A phenylalanine in a loop near the target's C-terminus is the landmark of this site, and a nanobody of 121 residues is modelled against it and the neighbouring strands. The target is a U2A'/phosphoprotein 32 family A C-terminal domain-containing protein from Opisthokonta. Every structure and binding verdict here comes from computation rather than experiment.

Target sequence: MLESLEGIEENPKLRVLDISNNKVSSLKGLGGLKELEEVWASYNLIADFGDVEKELKDKENLNTVYFEGNPLQLRGPALYRNKVRLALPQVKQIDATFVRV

Starting nanobody: QVQLVESGGGLVQAGGSLRLSCAASGYTFDDYNMGWFRQAPGKEREGVAAMDIIRGEILYADSVKGRFTISRDKGKNTVYLQMDSLKPEDTATYYCAASSARRAMMTVDQWGQGTQVTVSS

Computed backbone of the complex, before any changes:
């Protein structure tokens, strides 16, 4: 089970990052992945919306994220989708639901 | 080569129903996520409903949940969108879309030509 994304920066043309069902708590290391379109990170240990915004907000091609099953979602389910939308305004799908335009 | 053909659009009064069909040909249907998008004049194309065959999930836009239902006929390579309780705001061109099963539905590989749905008050 992954706990860290160390080494991921060696794949700068990566368009889909699938790290579902791991023990990742930090998205550090994604800064160089400018072509990223999708992040599939369900069932991890991601808890900090600031980390999400910092690492992913500049991914202009990012359209889809899955963060369900993380502390982000589990600790505050009522505001979770709105907080993801605020952090990542470019995204058009959050988990299994399209973002309302 | 994949081809998607929509049908079933038309003019309907508010509160009415329509069923859209999308027939797919030219490839193995099980290798693609299938869904419906729509575009109203002056607006961006938006996702409406989709079937994600890898994750076994059905996606809906919040604005259509409880009113629209996506379904599939495996034997006919056809995806349906049942649209109930239609509102004037649902007026748009509706597009069938396919995405490789290894990609999210927002990463569309193939579009249909679209079918017009007009909901009058």
């Amino acid at each position: 089970m992954l706990e860290s994304l160390e080494g991921i920066e060696e794949n700068p043309k990566l368009r889909v990052l699938d790290i579902s069902n791991n023990k990742v708590s930090s998205l550090k290391g994604l800064g160089g992945l400018k072509e990223l379109e999708e992040v599939w990170a369900s069932y991890n240990l991601i808890a900090d919306f600031g980390d999400v915004e910092k690492e992913l907000k500049d991914k202009e091609n990012l359209n889809t994220v899955y963060f369900e099953g993380n502390p982000l979602q589990l600790r505050g389910p009522a505001l979770y989708r709105n907080k993801v939308r605020l952090a990542l305004p470019q995204v058009k799908q959050i988990d299994a639901t399209f973002v309302r335009v | 080569q994949v081809q998607l053909v929509e049908s079933g659009g038309g003019l309907v009064q508010a509160g009415g129903s329509l069923r859209l069909s999308c027939a797919a040909s030219g490839y193995t249907f099980d290798d693609y996520n299938m869904g419906w998008f729509r575009q109203a004049p002056g607006k961006e194309r938006e996702g409406v409903a989709a079937m994600d065959i890898i994750r076994g999930e059905i996606l809906y836009a919040d604005s259509v949940k409880g009113r629209f239902t996506i379904s599939r006929d495996k034997g006919k390579n056809t995806v349906y969108l049942q649209m109930d309780s239609l509102k004037p705001e649902d007026t748009a061109t509706y597009y069938c879309a396919a995405s490789s099963a290894r990609r999210a539905m927002m990463t569309v590989d193939q579009w249909g030509q679209g079918t017009q749905v007009t909901v009058s008050s």

Residues are numbered sequentially along each chain, without an antibody numbering scheme, and all changes are in the binder.

That phenylalanine is the target's Phe98. The binder surrounds it with Ala50, Leu59, Met105 and Met106, while the backbone of its Tyr60 hydrogen-bonds to the Phe98 backbone. Elsewhere, CDR3 meets the target's acidic Glu37 and Glu38, and CDR2 reaches the target's Trp40 and Tyr66. The starting design is the first running best.

The first trial is T107N, in CDR3, where the threonine hydrogen-bonds to the target's Glu38. The variant is predicted to bind much more avidly than the running best, and takes its place. Asn107 keeps the bond to Glu38 and adds one to the target's Asn63. Its amide reaches a little farther than the threonine hydroxyl and can both donate and accept hydrogen bonds, which probably lets it bridge these partners.

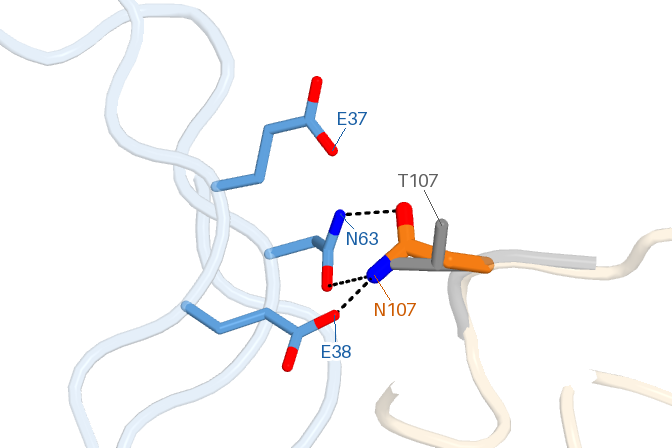
T107N is shown beside the target's Glu37, Glu38 and Asn63, with the old side chain gray, the new one orange and target residues blue. Throughout, dashed lines are the polar contacts of just the one model drawn; only those that persist from model to model count as bonds in the text.

Next, the binder is altered by N107Y, replacing the amide bonded to the target's Glu38 and Asn63. Its predicted grip is thereby greatly loosened, and Asn107 stays. The variant has no reliable bound arrangement, so there are no new contacts to read. Tyrosine's hydroxyl sits beyond a rigid ring and may overshoot both partners.

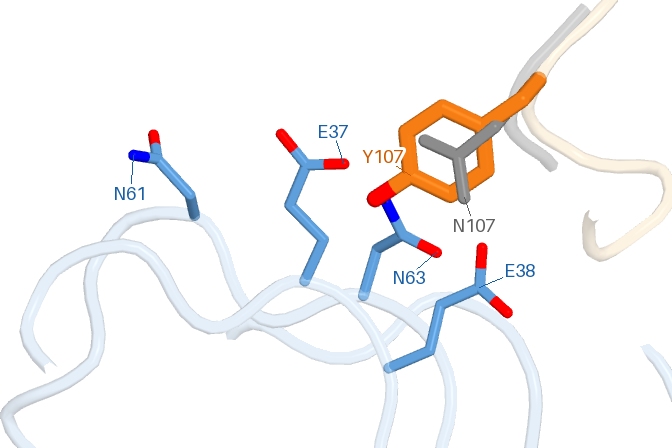
N107Y is shown with the target's Glu37, Glu38, Asn61 and Asn63.

R103Y changes a CDR3 arginine that lies against the target's Val16 and forms salt bridges with Glu37 and Glu38. The variant is predicted to be a far worse binder than the running best and is set aside. Its position on the target is uncertain. A ring could still cover Val16, but it offers the glutamates no positive charge, the likely missing ingredient.

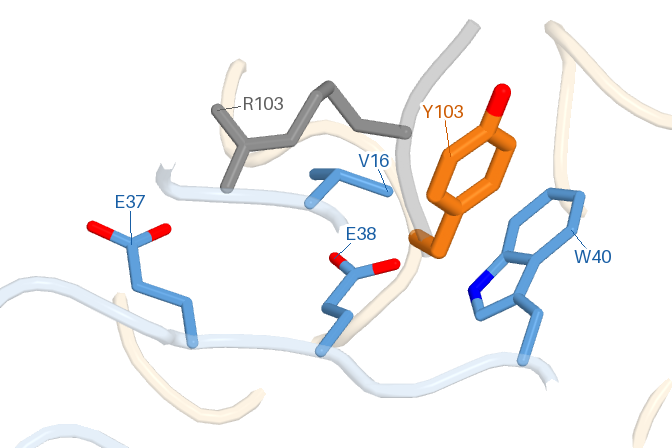
R103Y is shown with the target's Val16, Glu37, Glu38 and Trp40.

The following trial combines R55Y, E57M and N107K. In the running best, CDR2's Arg55 rests on the target's Trp40 and now pairs with Asp18. The binder's Glu57 hydrogen-bonds to the target's Tyr66 near Glu68, and Asn107 bridges Glu38 and Asn63. The changes render the binder much less potent in the prediction, and none is kept. No dependable complex emerges. Several polar links are disturbed at once, so the loss cannot be assigned to one change.

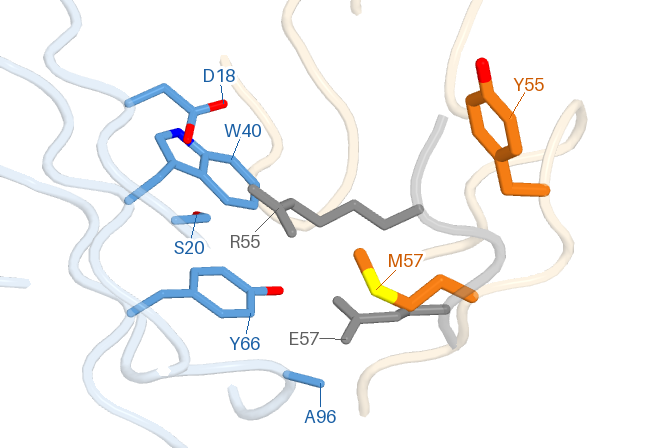
R55Y and E57M, laid onto the earlier design's pose, are shown near the target's Asp18, Trp40 and Tyr66.

R55S, L59I and R103E come together. They replace the arginine at the target's Asp18 and Trp40, the CDR2 leucine against Gln93, Ala96 and Phe98, and the arginine at Val16, Glu37 and Glu38. If they are introduced, binding is expected to weaken sharply, so the running best stands. The variant cannot be placed with confidence. Putting a negative charge beside the target's glutamates is a plausible cause, though it is not tested separately.

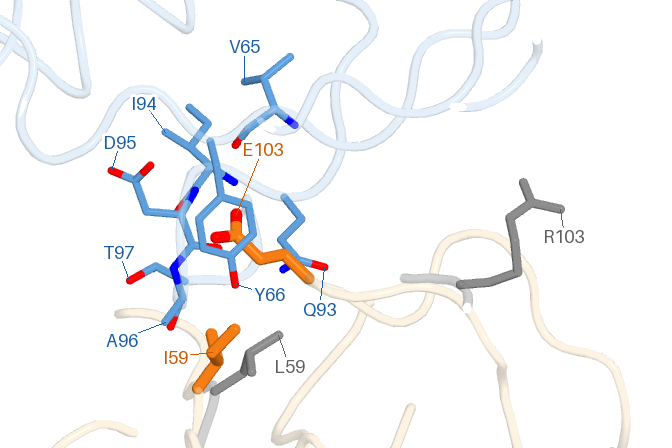
R103E and L59I, laid onto the earlier design's pose, are shown with target residues including Tyr66, Gln93 and Ala96.

A104S alters a CDR3 alanine that nestles against the target's Glu38 and Thr64, with its backbone hydrogen-bonded to Glu38. The variant is expected to bind about as well as the running best, which keeps its alanine. Serine preserves the backbone bond and the contact with Thr64, and adds a hydrogen bond to that threonine, but no longer packs against Glu38. The binder's Met106 also gains contact with the target's Gln93. A new hydrogen bond need not be a net gain, since a hydroxyl must give up water to make it.

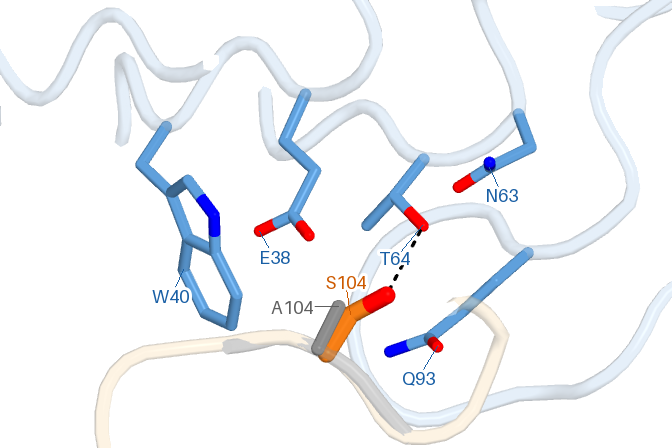
A104S is shown with the target's Glu38, Trp40, Asn63, Thr64 and Gln93.

The binder is next altered by I58L, L59Y and M105E. Its Ile58 only grazes the target's Ala96, Leu59 lies against Gln93, Ala96 and Phe98, and CDR3's Met105 also leans on Phe98. The modelled grip is loosened considerably, and the changes are dropped. With no trustworthy complex to inspect, the cause is open. Extra bulk at 59 and a charge at 105 could each disturb the nonpolar surroundings of Phe98.

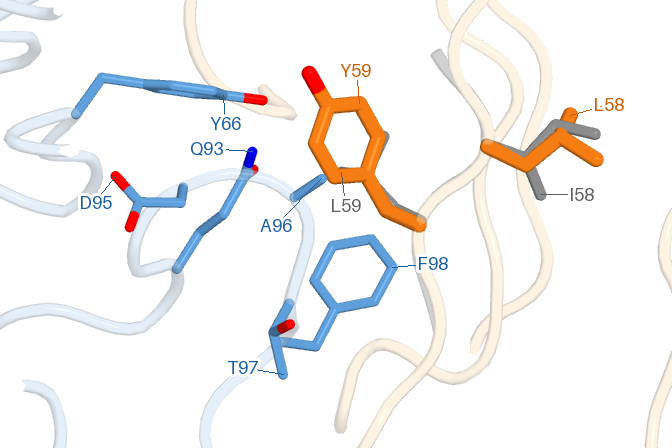
L59Y and I58L, laid onto the earlier design's pose, are shown near the target's Gln93, Ala96 and Phe98.

A104Y returns to the alanine tucked against the target's Glu38 and Thr64. This variant is computed to be a much poorer binder than the running best, and alanine remains. No convincing placement is found. Since serine is tolerated, the trouble is probably size: a ring could push CDR3 away and break its backbone bond to Glu38.

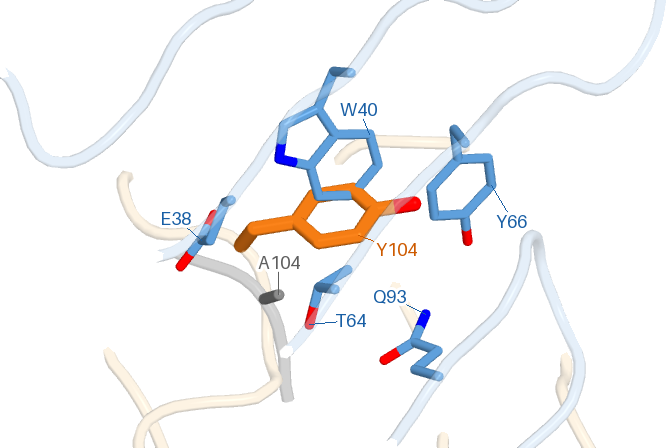
A104Y, laid onto the earlier design's pose, is shown with the target's Glu38, Trp40, Thr64, Tyr66 and Gln93.

R103Y, A104Y and M106F put three aromatic rings into CDR3. They replace the arginine paired with the target's Glu37 and Glu38, the alanine at Glu38 and Thr64, and a methionine that touches Asn63, Lys92 and Phe98. Together they render the binder far less potent by prediction, and are discarded. The bound arrangement is unresolved. Each tyrosine change is already costly alone, so this says little about phenylalanine at 106.

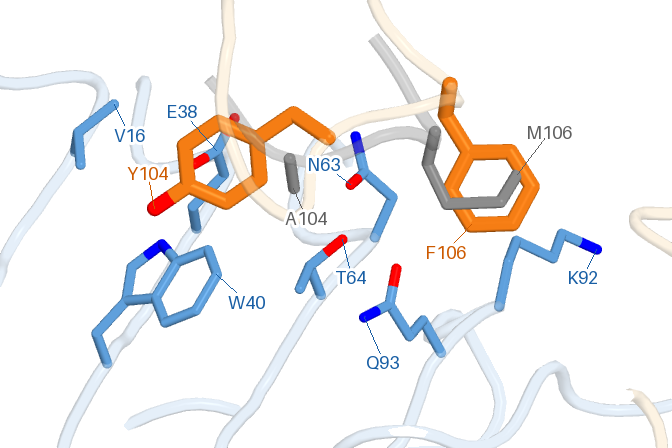
A104Y and M106F, laid onto the earlier design's pose, are shown near the target's Glu38, Asn63, Thr64 and Lys92.

D52W changes a CDR2 aspartate that just brushes the target's Trp40. If it is introduced, predicted binding falls steeply, so Asp52 is retained. The variant finds no settled position, and the old contact is too slight to explain why. Tryptophan may not fit, or the aspartate may help shape its own loop.

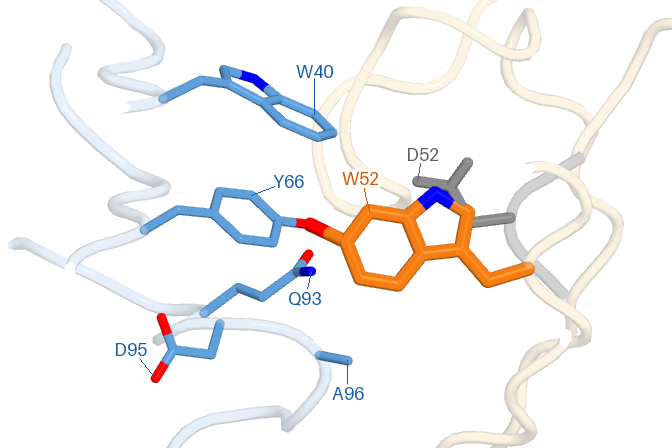
D52W is shown with the target's Trp40, Tyr66, Gln93, Asp95 and Ala96.

N107I replaces the binder's link to the target's Glu38 and Asn63 with a hydrocarbon of similar size. The variant is predicted to bind far less avidly than the running best and is not adopted. Its contacts cannot be read reliably. An isoleucine side chain makes no hydrogen bonds, so it would presumably leave these polar partners unsatisfied.

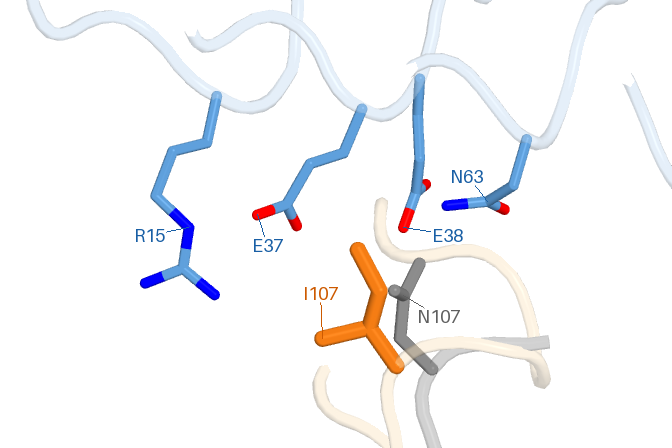
N107I is shown with the target's Arg15, Glu37, Glu38 and Asn63.

With N107R, the same bridge between the target's Glu38 and Asn63 is exchanged for a long, positive side chain. The binder's computed grip is greatly loosened, and asparagine stays. No credible complex results. Although arginine complements the nearby glutamates in charge, this position seems to need a short polar group at just the right distance.

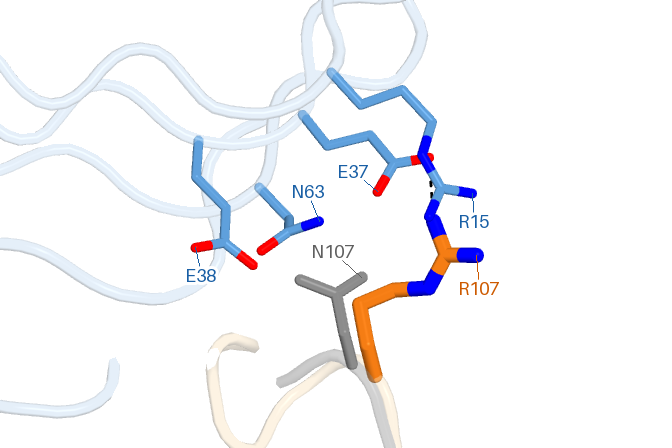
N107R is shown with the target's Arg15, Glu37, Glu38 and Asn63.

A50Y enlarges a CDR2 alanine that sits against the target's Phe98. The variant is predicted to be a far weaker binder than the running best, so Ala50 is kept. The model cannot position it securely. Aromatic rings often pack well together, but here the small alanine probably leaves the very space that Phe98 occupies.

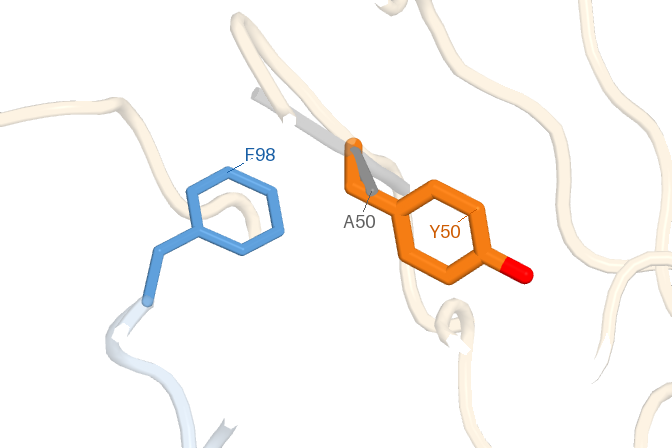
A50Y is shown with the target's Phe98.

Another trial joins R55Y, L59I and R103Q. The old arginines pair with the target's Asp18 and with Glu37 and Glu38, while the leucine covers Gln93, Ala96 and Phe98. The combination renders the binder much less potent in the model and is not carried forward. Again the placement is doubtful. Removing positive charges from an acidic surface is a reasonable explanation, but the altered branching at 59 could also contribute.

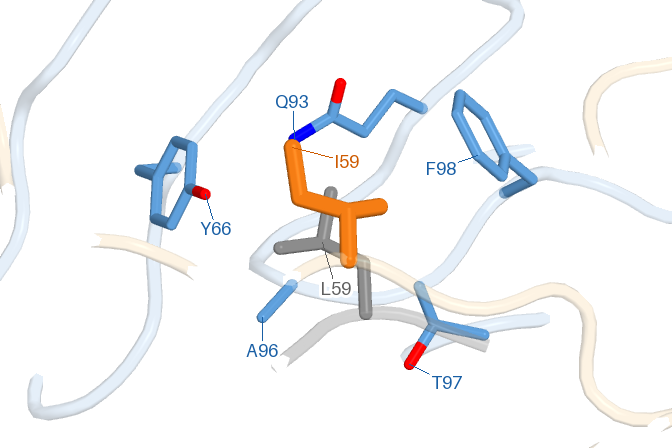
L59I is shown with the target's Tyr66, Gln93, Ala96, Thr97 and Phe98.

E57S, L59V and N107T shorten the binder's side chains that meet, respectively, the target's Tyr66, the patch around Phe98, and Glu38 with Asn63. If they are introduced, binding is expected to weaken greatly, and the running best is unchanged. No firm bound structure is obtained. Returning to threonine presumably forfeits the earlier gain at 107, and the shorter CDR2 residues may fall short of their partners too.

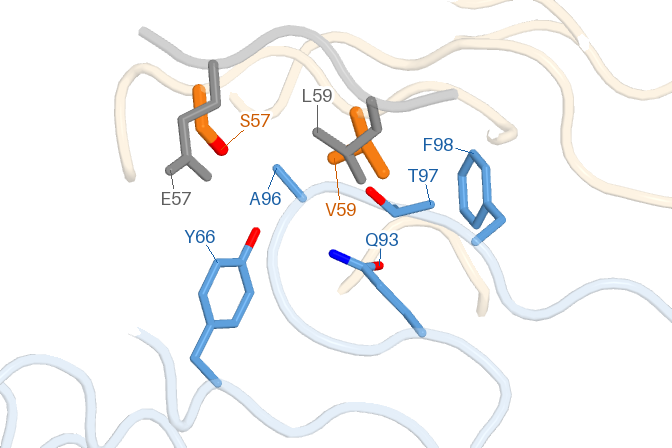
L59V and E57S are shown with the target's Tyr66, Gln93, Ala96, Thr97 and Phe98.

I54R, E57Q and S99A are tried together. Neither Ile54 in CDR2 nor Ser99 in CDR3 makes lasting contact with the target, while Glu57 bonds to the target's Tyr66 close to the like-charged Glu68. The variant is predicted to bind more avidly than the running best, and all three changes are carried forward. Arg54 forms a salt bridge with the target's Asp18, Gln57 keeps the Tyr66 bond without the negative charge, and Ala99 still has no steady contact. Better charge matching probably explains the gain, although no single change can be credited.

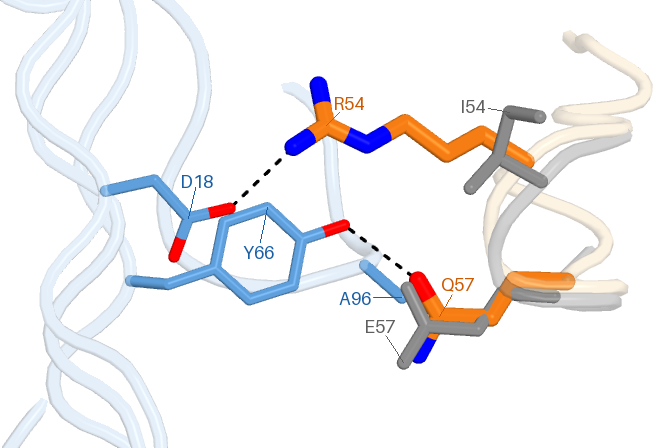
E57Q and I54R are shown with the target's Asp18, Tyr66 and Ala96.

On this new background, the binder is altered by A104F, at the alanine that fits against the target's Glu38 and Thr64. Its predicted grip is loosened severely, and alanine is kept. The variant has no well-defined place on the target. Phenylalanine fares like tyrosine while serine is tolerated, which points to the ring's bulk as the problem.

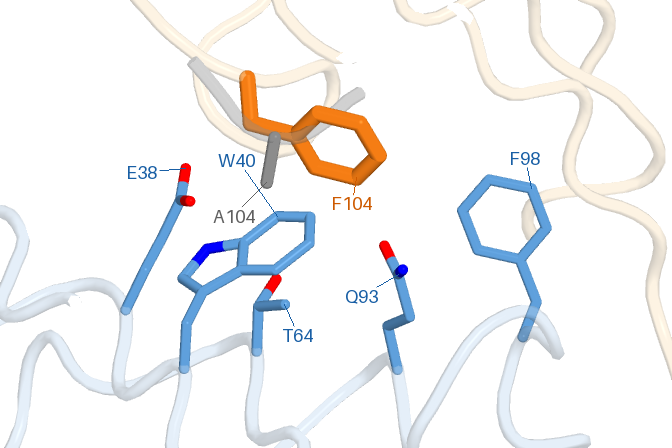
A104F is shown with the target's Glu38, Trp40, Thr64, Gln93 and Phe98.

The best design overall carries I54R, E57Q, S99A and T107N. It is predicted to bind far better than the start, with a confidently modelled interface.

Final nanobody: QVQLVESGGGLVQAGGSLRLSCAASGYTFDDYNMGWFRQAPGKEREGVAAMDIRRGQILYADSVKGRFTISRDKGKNTVYLQMDSLKPEDTATYYCAAASARRAMMNVDQWGQGTQVTVSS

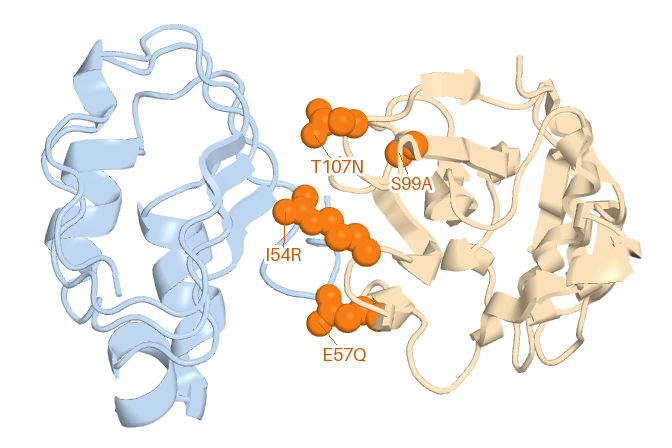
The whole final complex is shown with the target pale blue, the binder pale orange and the side chains that differ from the start as orange spheres.

Around the target's Phe98, the predictions favor a nonpolar cradle, with a small Ala50 alongside Leu59, Met105 and Met106, though the last three are changed only in combinations. The binder's framework supports this cradle in the model: Tyr60 pairs backbones with Phe98, Glu44 and Asp62 form salt bridges with the target's Lys92 and Arg81, and Lys65 and Glu46 bond to the target's Thr97 and Val101.

At the target's Glu37, Glu38 and Asn63, the predictions favor a positive arginine at binder position 103, a small alanine or serine at 104, and asparagine's short amide at 107. In CDR2 they favor, as a set, Arg54 facing the target's Asp18, Arg55 resting on Trp40, and a neutral Gln57 bonded to Tyr66. They argue against large rings at 50, 52 and 104, against trading away the charge at 103, and against long or nonpolar side chains at 107.